Nanobody substitutions against the molybdenum cofactor carrier

Target, the molybdenum cofactor carrier: MAVIKIISGGQTGIDQLALKVARELGIETGGVTPKGFLTEDGPAPWLADYGLIDDSSPNYPPRTRRNVVDSDATVWFGSTDSSGFKLTKNCCVSAKKPFVANPNAIELENWIKNFQVNVLNVAGNRASKLSSVGKYQAQNALTLALIN

Starting nanobody, numbered sequentially along the chain: QVQLVESGGGVVQPGRSLRLSCAASGSVSSIYVMGWYRQAPGKQRELVASIIVRSGRINYADSVKGRFTISRDNSKNTMYLQMNSLKPEDTAVYYCYAFSEDWIYLIPRSDSPYWGQGTQVTVSS

This is the structural model for those sequences.
Amino acid sequence: MAVIKIISGGQTGIDQLALKVARELGIETGGVTPKGFLTEDGPAPWLADYGLIDDSSPNYPPRTRRNVVDSDATVWFGSTDSSGFKLTKNCCVSAKKPFVANPNAIELENWIKNFQVNVLNVAGNRASKLSSVGKYQAQNALTLALIN
Amino acid sequence: QVQLVESGGGVVQPGRSLRLSCAASGSVSSIYVMGWYRQAPGKQRELVASIIVRSGRINYADSVKGRFTISRDNSKNTMYLQMNSLKPEDTAVYYCYAFSEDWIYLIPRSDSPYWGQGTQVTVSS
């Protein structure tokens, strides 16, 4: 009962943090980006080395929906009053897939176990919206929940 | 609201079998996942097995793989745990649990699953 794959949208901030944490822990990575591997910092073709593919659409909502659908469950880190949060949550509701926001490590580990999460979609704030404290808290929760 | 009632516990010798039942009632159509936890004296409650209702996907704790089988009868809203080749270390109170679909869209992290009252399984010679 463990996560075997981490996916994200490839955006700066939480999305990329999740891929790096997973790589360090030896967990397979993947996900879908907007067309051209777009991020807030421009194209990031290095995301293909993490197993990400780009969508046919340059827009964020289609790839957000694909990542929710392609996963067992979604975790969000960051502010919950953003349009990204609302979109991600709405995708999870529509797909009838588990969703949790801002868990600590113990909460995340238990949630993963209770909902049989093997493919975990990680979403959250992009780098320009993410504080150093928020980044550390997300990194800590992911690292400690996934190491087991 | 979901009510869960376990049955089938008892005292058995090592190597024998038991079958636990968990009957669900109330808002049963809203159940997303069901399963079994167990708690031995002086130990933390541990997940034994679970089943995702819609897909039928099953997961087991490593300690019970190959010996225990979870199954579900949708017509009776009843879940079973067939426990074969029982060992003294399987001695515990076994709890049925369920998460409803309301839980799968959580912002607050404090909600608990529905729990049954537990049934004792004792494996001793």
């Amino acid at each position: 009962m463990a996560v075997i794959k981490i996916i994200s949208g490839g955006q700066t901030g939480i999305d990329q943090l999740a891929l790096k944490v997973a790589r360090e822990l030896g967990i397979e990575t993947g996900g879908v980006t907007p067309k051209g591997f777009l991020t807030e910092d421009g194209p990031a073709p290095w995301l293909a080395d993490y197993g990400l593919i780009d969508d046919s659409s340059p827009n964020y909502p289609p790839r957000t929906r694909r990542n929710v659908v392609d996963s067992d469950a979604t975790v969000w880190f960051g502010s919950t009053d953003s349009s990204g949060f609302k979109l991600t949550k709405n995708c999870c509701v529509s797909a009838k897939k588990p969703f949790v926001a801002n868990p600590n490590a113990i909460e995340l580990e238990n949630w993963i176990k209770n909902f049989q999460v093997n493919v975990l979609n990680v979403a959250g704030n992009r780098a320009s919206k993410l504080s150093s404290v928020g980044k550390y808290q997300a990194q800590n929760a992911l690292t400690l929940a996934l190491i087991n | 609201q979901v009510q869960l009632v376990e049955s089938g516990g008892g005292v058995v010798q090592p190597g024998r079998s038991l079958r636990l039942s968990c009957a669900a009632s109330g808002s049963v159509s809203s159940i997303y996942v069901m399963g079994w936890y167990r708690q031995a004296p002086g130990k933390q409650r541990e997940l034994v097995a679970s089943i995702i209702v819609r897909s039928g996907r099953i997961n087991y704790a490593d300690s019970v793989k190959g010996r225990f089988t979870i199954s579900r009868d949708n017509s009776k809203n009843t879940m079973y745990l067939q426990m074969n080749s029982l060992k003294p270390e399987d001695t515990a109170v076994y709890y049925c649990y369920a998460f409803s679909e309301d839980w799968i869209y959580l912002i607050p992290r404090s909600d608990s699953p529905y729990w049954g009252q537990g049934t004792q399984v004792t494996v001793s010679s």

All structures and outcomes here were computed, so each change in binding is a prediction rather than a measurement.

1. The first mutant changed binder isoleucine 58 to threonine and isoleucine 104 to leucine. By the score, it was inferior to the starting nanobody, which remained the baseline. Ile58 in CDR2 had only grazed target Gln116. Ile104 in CDR3 had rested against target Lys97, Pro98 and Phe115 and made a backbone hydrogen bond with target Phe99. The mutant could not be placed reliably on the target, so its contacts were unknown.

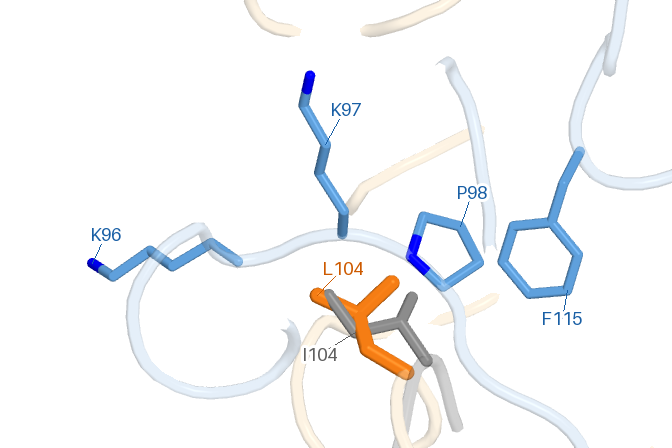
Isoleucine 104 to leucine, with the old side chain in gray, the new one in orange, and target Lys96, Lys97, Pro98 and Phe115 in blue. Each close-up shows one of several predicted models, with close polar atoms joined by dashes; the text goes by what most predictions agree on, which may be fewer bonds.

2. Changing isoleucine 52 to leucine and proline 108 to leucine made the nanobody less likely to bind, by the model. Ile52 in CDR2 had leaned on target Gln116, while Pro108 in CDR3 had no consistent contact. No dependable pose emerged. Losing proline may have loosened the loop, but the two effects were not separated.

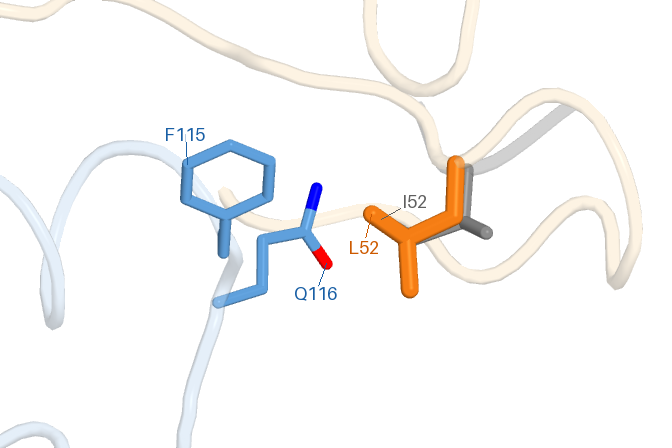
Isoleucine 52 to leucine, beside target Phe115 and Gln116.

3. Two CDR3 substitutions, phenylalanine 99 to isoleucine and isoleucine 104 to leucine, gave a mutant that was inferior by the score. Binder Phe99 had lain against target Asn114 and Phe115, so both substitutions altered side chains around the same target ring. The mutant's placement was uncertain, but an aliphatic residue may have covered this patch less well than an aromatic one.

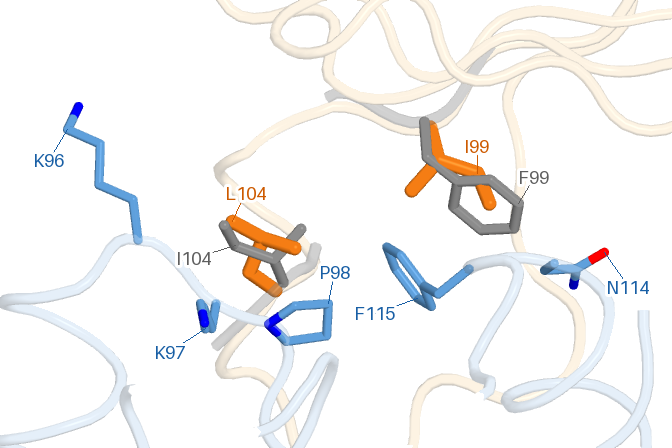
Phenylalanine 99 to isoleucine and isoleucine 104 to leucine, near target Pro98, Asn114 and Phe115.

4. In CDR1, tyrosine 32 went to leucine and valine 33 to isoleucine. The model rated this mutant far less likely to bind. Both original residues had touched target Phe115, and Tyr32 also reached target Pro98. The replacements were hydrophobic, which suggested a problem of shape, although there was no reliable pose to check.

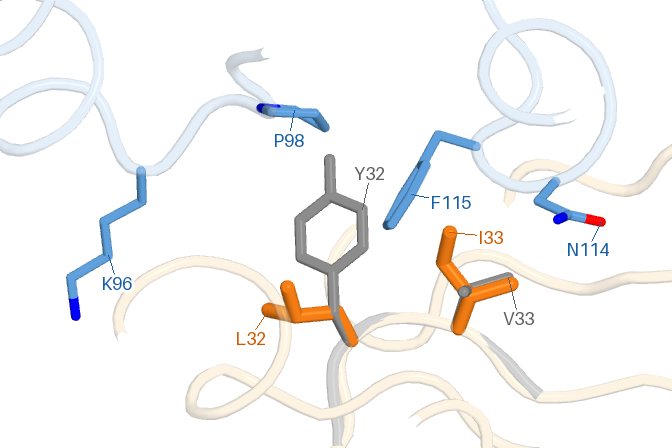
Tyrosine 32 to leucine and valine 33 to isoleucine, overlaid on the baseline pose near target Pro98 and Phe115.

5. Valine 33 to serine with arginine 109 to tyrosine proved inferior by the score. Serine offered less nonpolar surface to target Phe115, and tyrosine could not reproduce the salt bridge from CDR3 Arg109 to target Glu107. Either loss could have mattered, and the new contacts were unresolved.

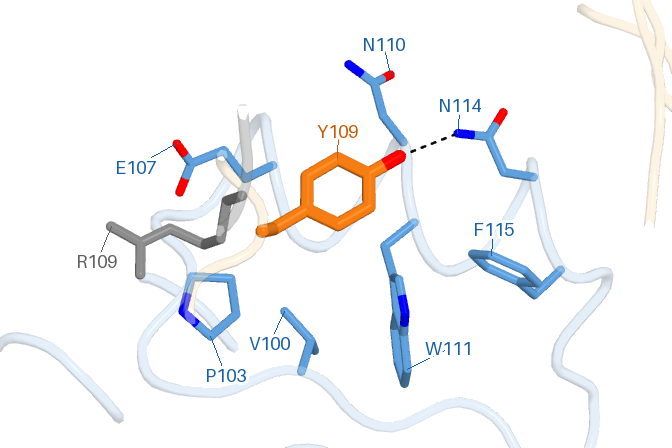
Arginine 109 to tyrosine, near target Glu107, Asn110 and Trp111.

6. With isoleucine 52 changed to glutamine and isoleucine 104 to leucine, the nanobody was far inferior by the score. It had no well-defined pose. The drop exceeded those of the earlier Leu104 mutants, hinting that a flexible polar side chain was a poor replacement for Ile52 against target Gln116.

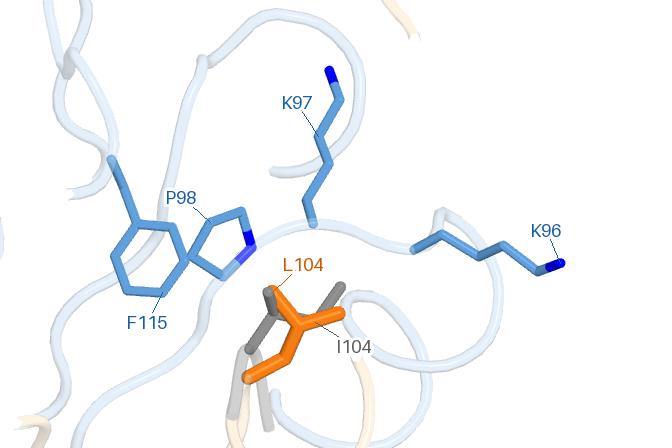
Isoleucine 104 to leucine, with target Lys96, Lys97, Pro98 and Phe115.

7. Tyrosine 32 to arginine and leucine 106 to tyrosine left the nanobody far less likely to bind, by the model. Leu106 in CDR3 had shared a backbone hydrogen bond with Phe99 in a target strand. A bulkier side chain might have disturbed that pairing, or Arg32 might have been repelled by target Lys96. No trustworthy pose was available to test either idea.

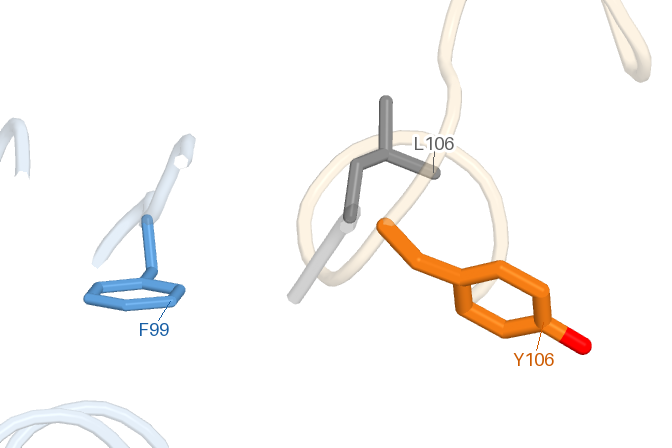
Leucine 106 to tyrosine, overlaid on the baseline pose beside target Phe99.

8. This mutant combined asparagine 59 to threonine with isoleucine 104 to asparagine, and by the score it was far inferior. Asn59 in CDR2 had contacted target Met1 and Gln116. The new arrangement was uncertain, but an amide at binder position 104 would probably have been a poor match for the nonpolar rings of target Pro98 and Phe115.

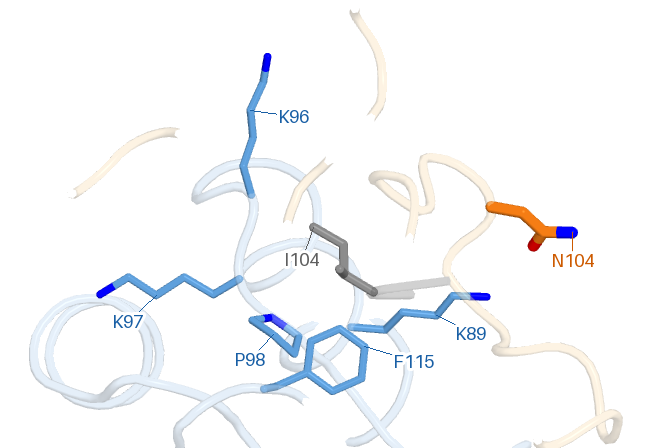
Isoleucine 104 to asparagine, overlaid on the baseline pose near target Lys97, Pro98 and Phe115.

9. Isoleucine 104 to valine plus arginine 109 to leucine made binding less likely, by the model. Valine shortened the side chain that had met target Pro98 and Phe115, and leucine removed the charge facing target Glu107. Both were plausible costs, though the mutant could not be positioned with confidence.

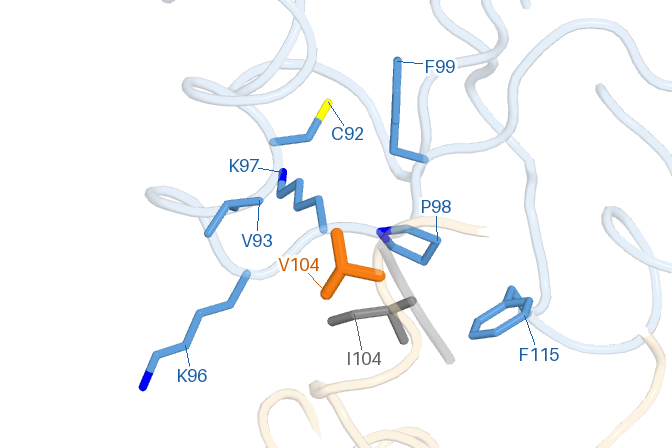
Isoleucine 104 to valine, near target Lys97, Pro98, Phe99 and Phe115.

10. Tyrosine 32 became aspartate and tyrosine 105 became asparagine, with a far inferior result by the score. Tyr105 in CDR3 had sat against Val93 on a target helix. No convincing pose was found. Exchanging two contacting rings for short polar groups probably cost nonpolar packing.

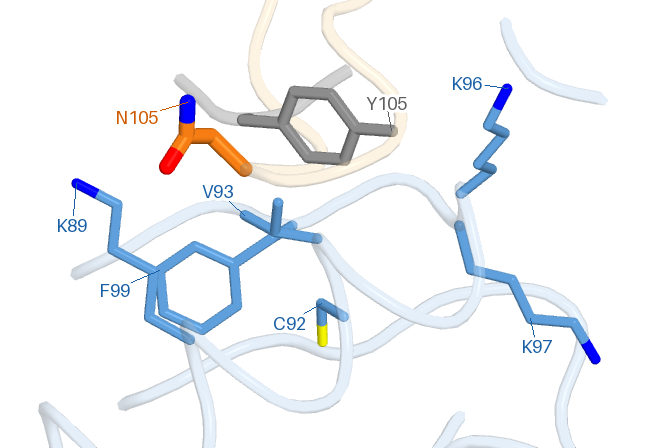
Tyrosine 105 to asparagine, overlaid on the baseline pose near target Lys89, Cys92 and Val93.

11. Isoleucine 104 to valine was paired with arginine 109 to histidine, and the model judged the mutant less likely to bind. Its contacts could not be established. Histidine, being shorter and mostly neutral, was unlikely to keep the salt bridge to target Glu107, although the shared Val104 could also have explained both this result and that of mutant 9. The starting nanobody was still the baseline.

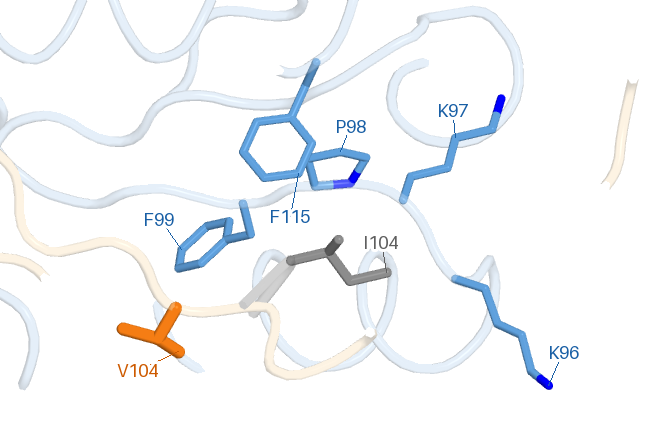
Isoleucine 104 to valine, overlaid on the baseline pose near target Pro98, Phe99 and Phe115.

12. In CDR3, tryptophan 103 was changed to serine and isoleucine 107 to valine. The mutant was far superior by the score and became the baseline. Neither Trp103 nor Ser103 made a lasting target contact. Ile107 had only brushed target Ala101, whereas Val107 settled against target Trp111 and Phe115, and binder Leu106 gained contact with target Ala101. The smaller side chains may have let the loop seat more closely, but neither could be credited alone.

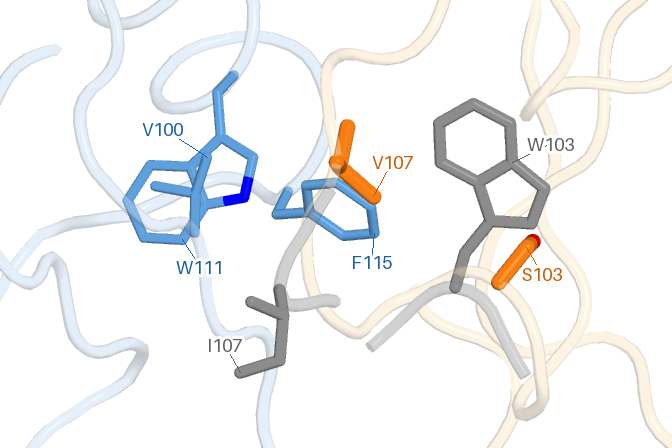
Tryptophan 103 to serine and isoleucine 107 to valine, with the old binder overlaid on the new pose near target Val100, Trp111 and Phe115.

13. On that baseline, tyrosine 32 to isoleucine and proline 108 to lysine made the nanobody more likely to bind, by the model, and both were kept. Tyr32 had touched target Pro98 and Phe115, and Pro108 had come to touch target Glu107, but neither replacement held a steady contact. Elsewhere, binder Ile52 reached target Phe115, and binder Tyr97 gained packing and a hydrogen bond with target Asn114. Binder Ser50 lost its hydrogen bonds to target Gln116, and binder Arg57 lost its salt bridge to target Asp72. These mixed changes did not clearly explain the gain.

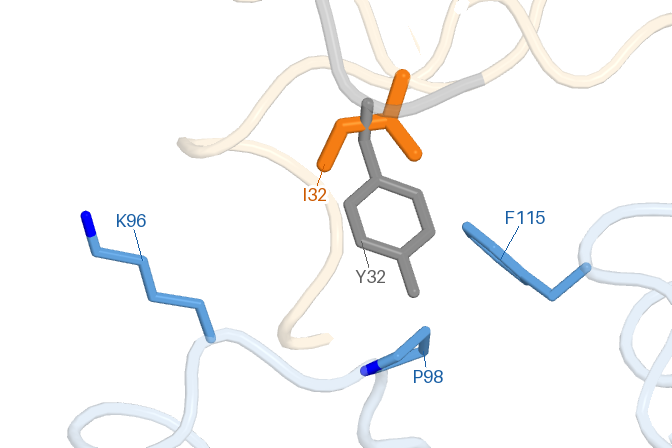
Tyrosine 32 to isoleucine, near target Lys96, Pro98 and Phe115.

14. Isoleucine 104 to leucine with arginine 109 to serine was inferior to the new baseline by the score and was dropped. Leu104 kept the backbone bond to target Phe99 and the contacts with target Pro98 and Phe115, but lost target Lys97. Ser109 gave up the salt bridge to target Glu107. These losses apparently outweighed a gained contact between binder Asn59 and target Gln116.

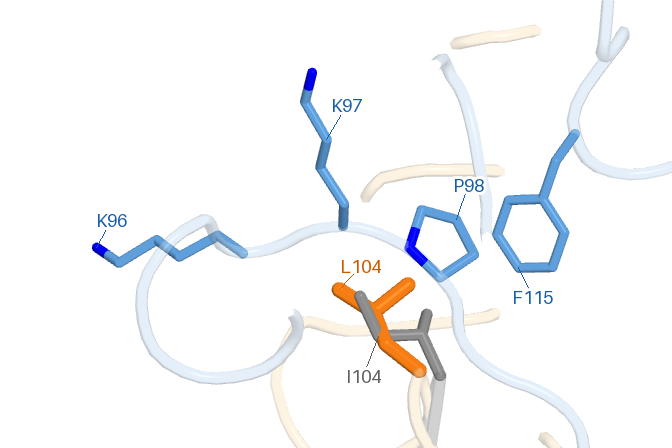
Isoleucine 104 to leucine, beside target Lys96, Lys97, Pro98 and Phe115.

15. In CDR2, isoleucine 52 went to leucine and asparagine 59 to tryptophan. By the model, this mutant was more likely to bind, and it replaced the baseline. Leu52 retained the contacts with target Phe115 and Gln116. Asn59 had only skimmed target Met1, Lys113 and Gln116, while Trp59 lay against the latter two. Binder Ser50 gained hydrogen bonds to the backbone of target Lys113 and Asn114 and also packed against that asparagine. The broad indole plausibly suited the long lysine and glutamine side chains, although its effect was not isolated.

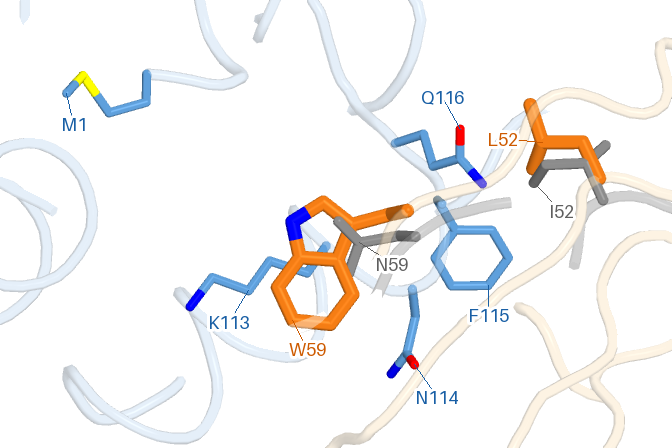
Isoleucine 52 to leucine and asparagine 59 to tryptophan, near target Lys113, Asn114, Phe115 and Gln116.

Mutant 15, which also carried the substitutions of mutants 12 and 13, was the best design overall. It was far superior to the start by the score, and its interface was predicted with confidence.

Final nanobody: QVQLVESGGGVVQPGRSLRLSCAASGSVSSIIVMGWYRQAPGKQRELVASILVRSGRIWYADSVKGRFTISRDNSKNTMYLQMNSLKPEDTAVYYCYAFSEDSIYLVKRSDSPYWGQGTQVTVSS

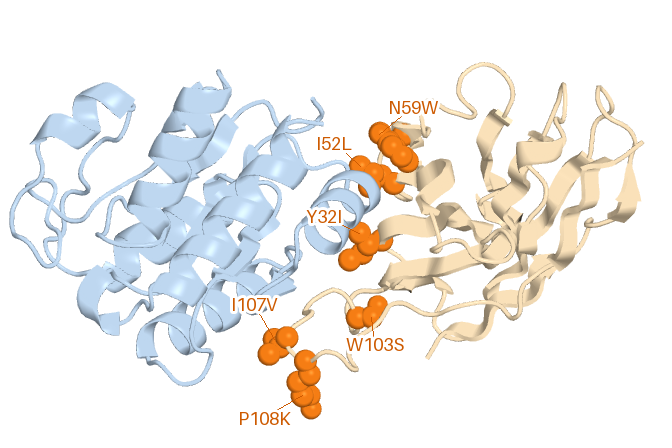
The final complex, with the target in pale blue, the binder in pale orange and the side chains that differ from the start as orange spheres.

The predictions favored a binder that surrounded target Phe115 with nonpolar side chains, here Val33, Leu52, Phe99 and Ile104. Hydrogen bonds bordered this patch, from binder Tyr37 and Tyr97 to target Asn114 and from binder Ser50 and Arg57 to target Gln116. A large aromatic residue at binder position 59 covered target Lys113 and Gln116.

In CDR3, the favored design paired the backbone of Ile104 and Leu106 with the target strand at Phe99 and Ala101, and set the Tyr105 ring against target Cys92 and Val93. The compact Val107 had shifted to target Phe85, Lys89 and Phe99 in the final model, while Arg109 supplied a positive charge for target Glu107.

Every mutant that replaced binder Ile104 or Arg109 fared worse, even with conservative changes at 104. The predictions also disfavored mutants with a charge at binder position 32, or with serine, glutamine or asparagine replacing the packing residues at 33, 52 or 105. Because all substitutions came in pairs, these cautions were inferences about the individual positions.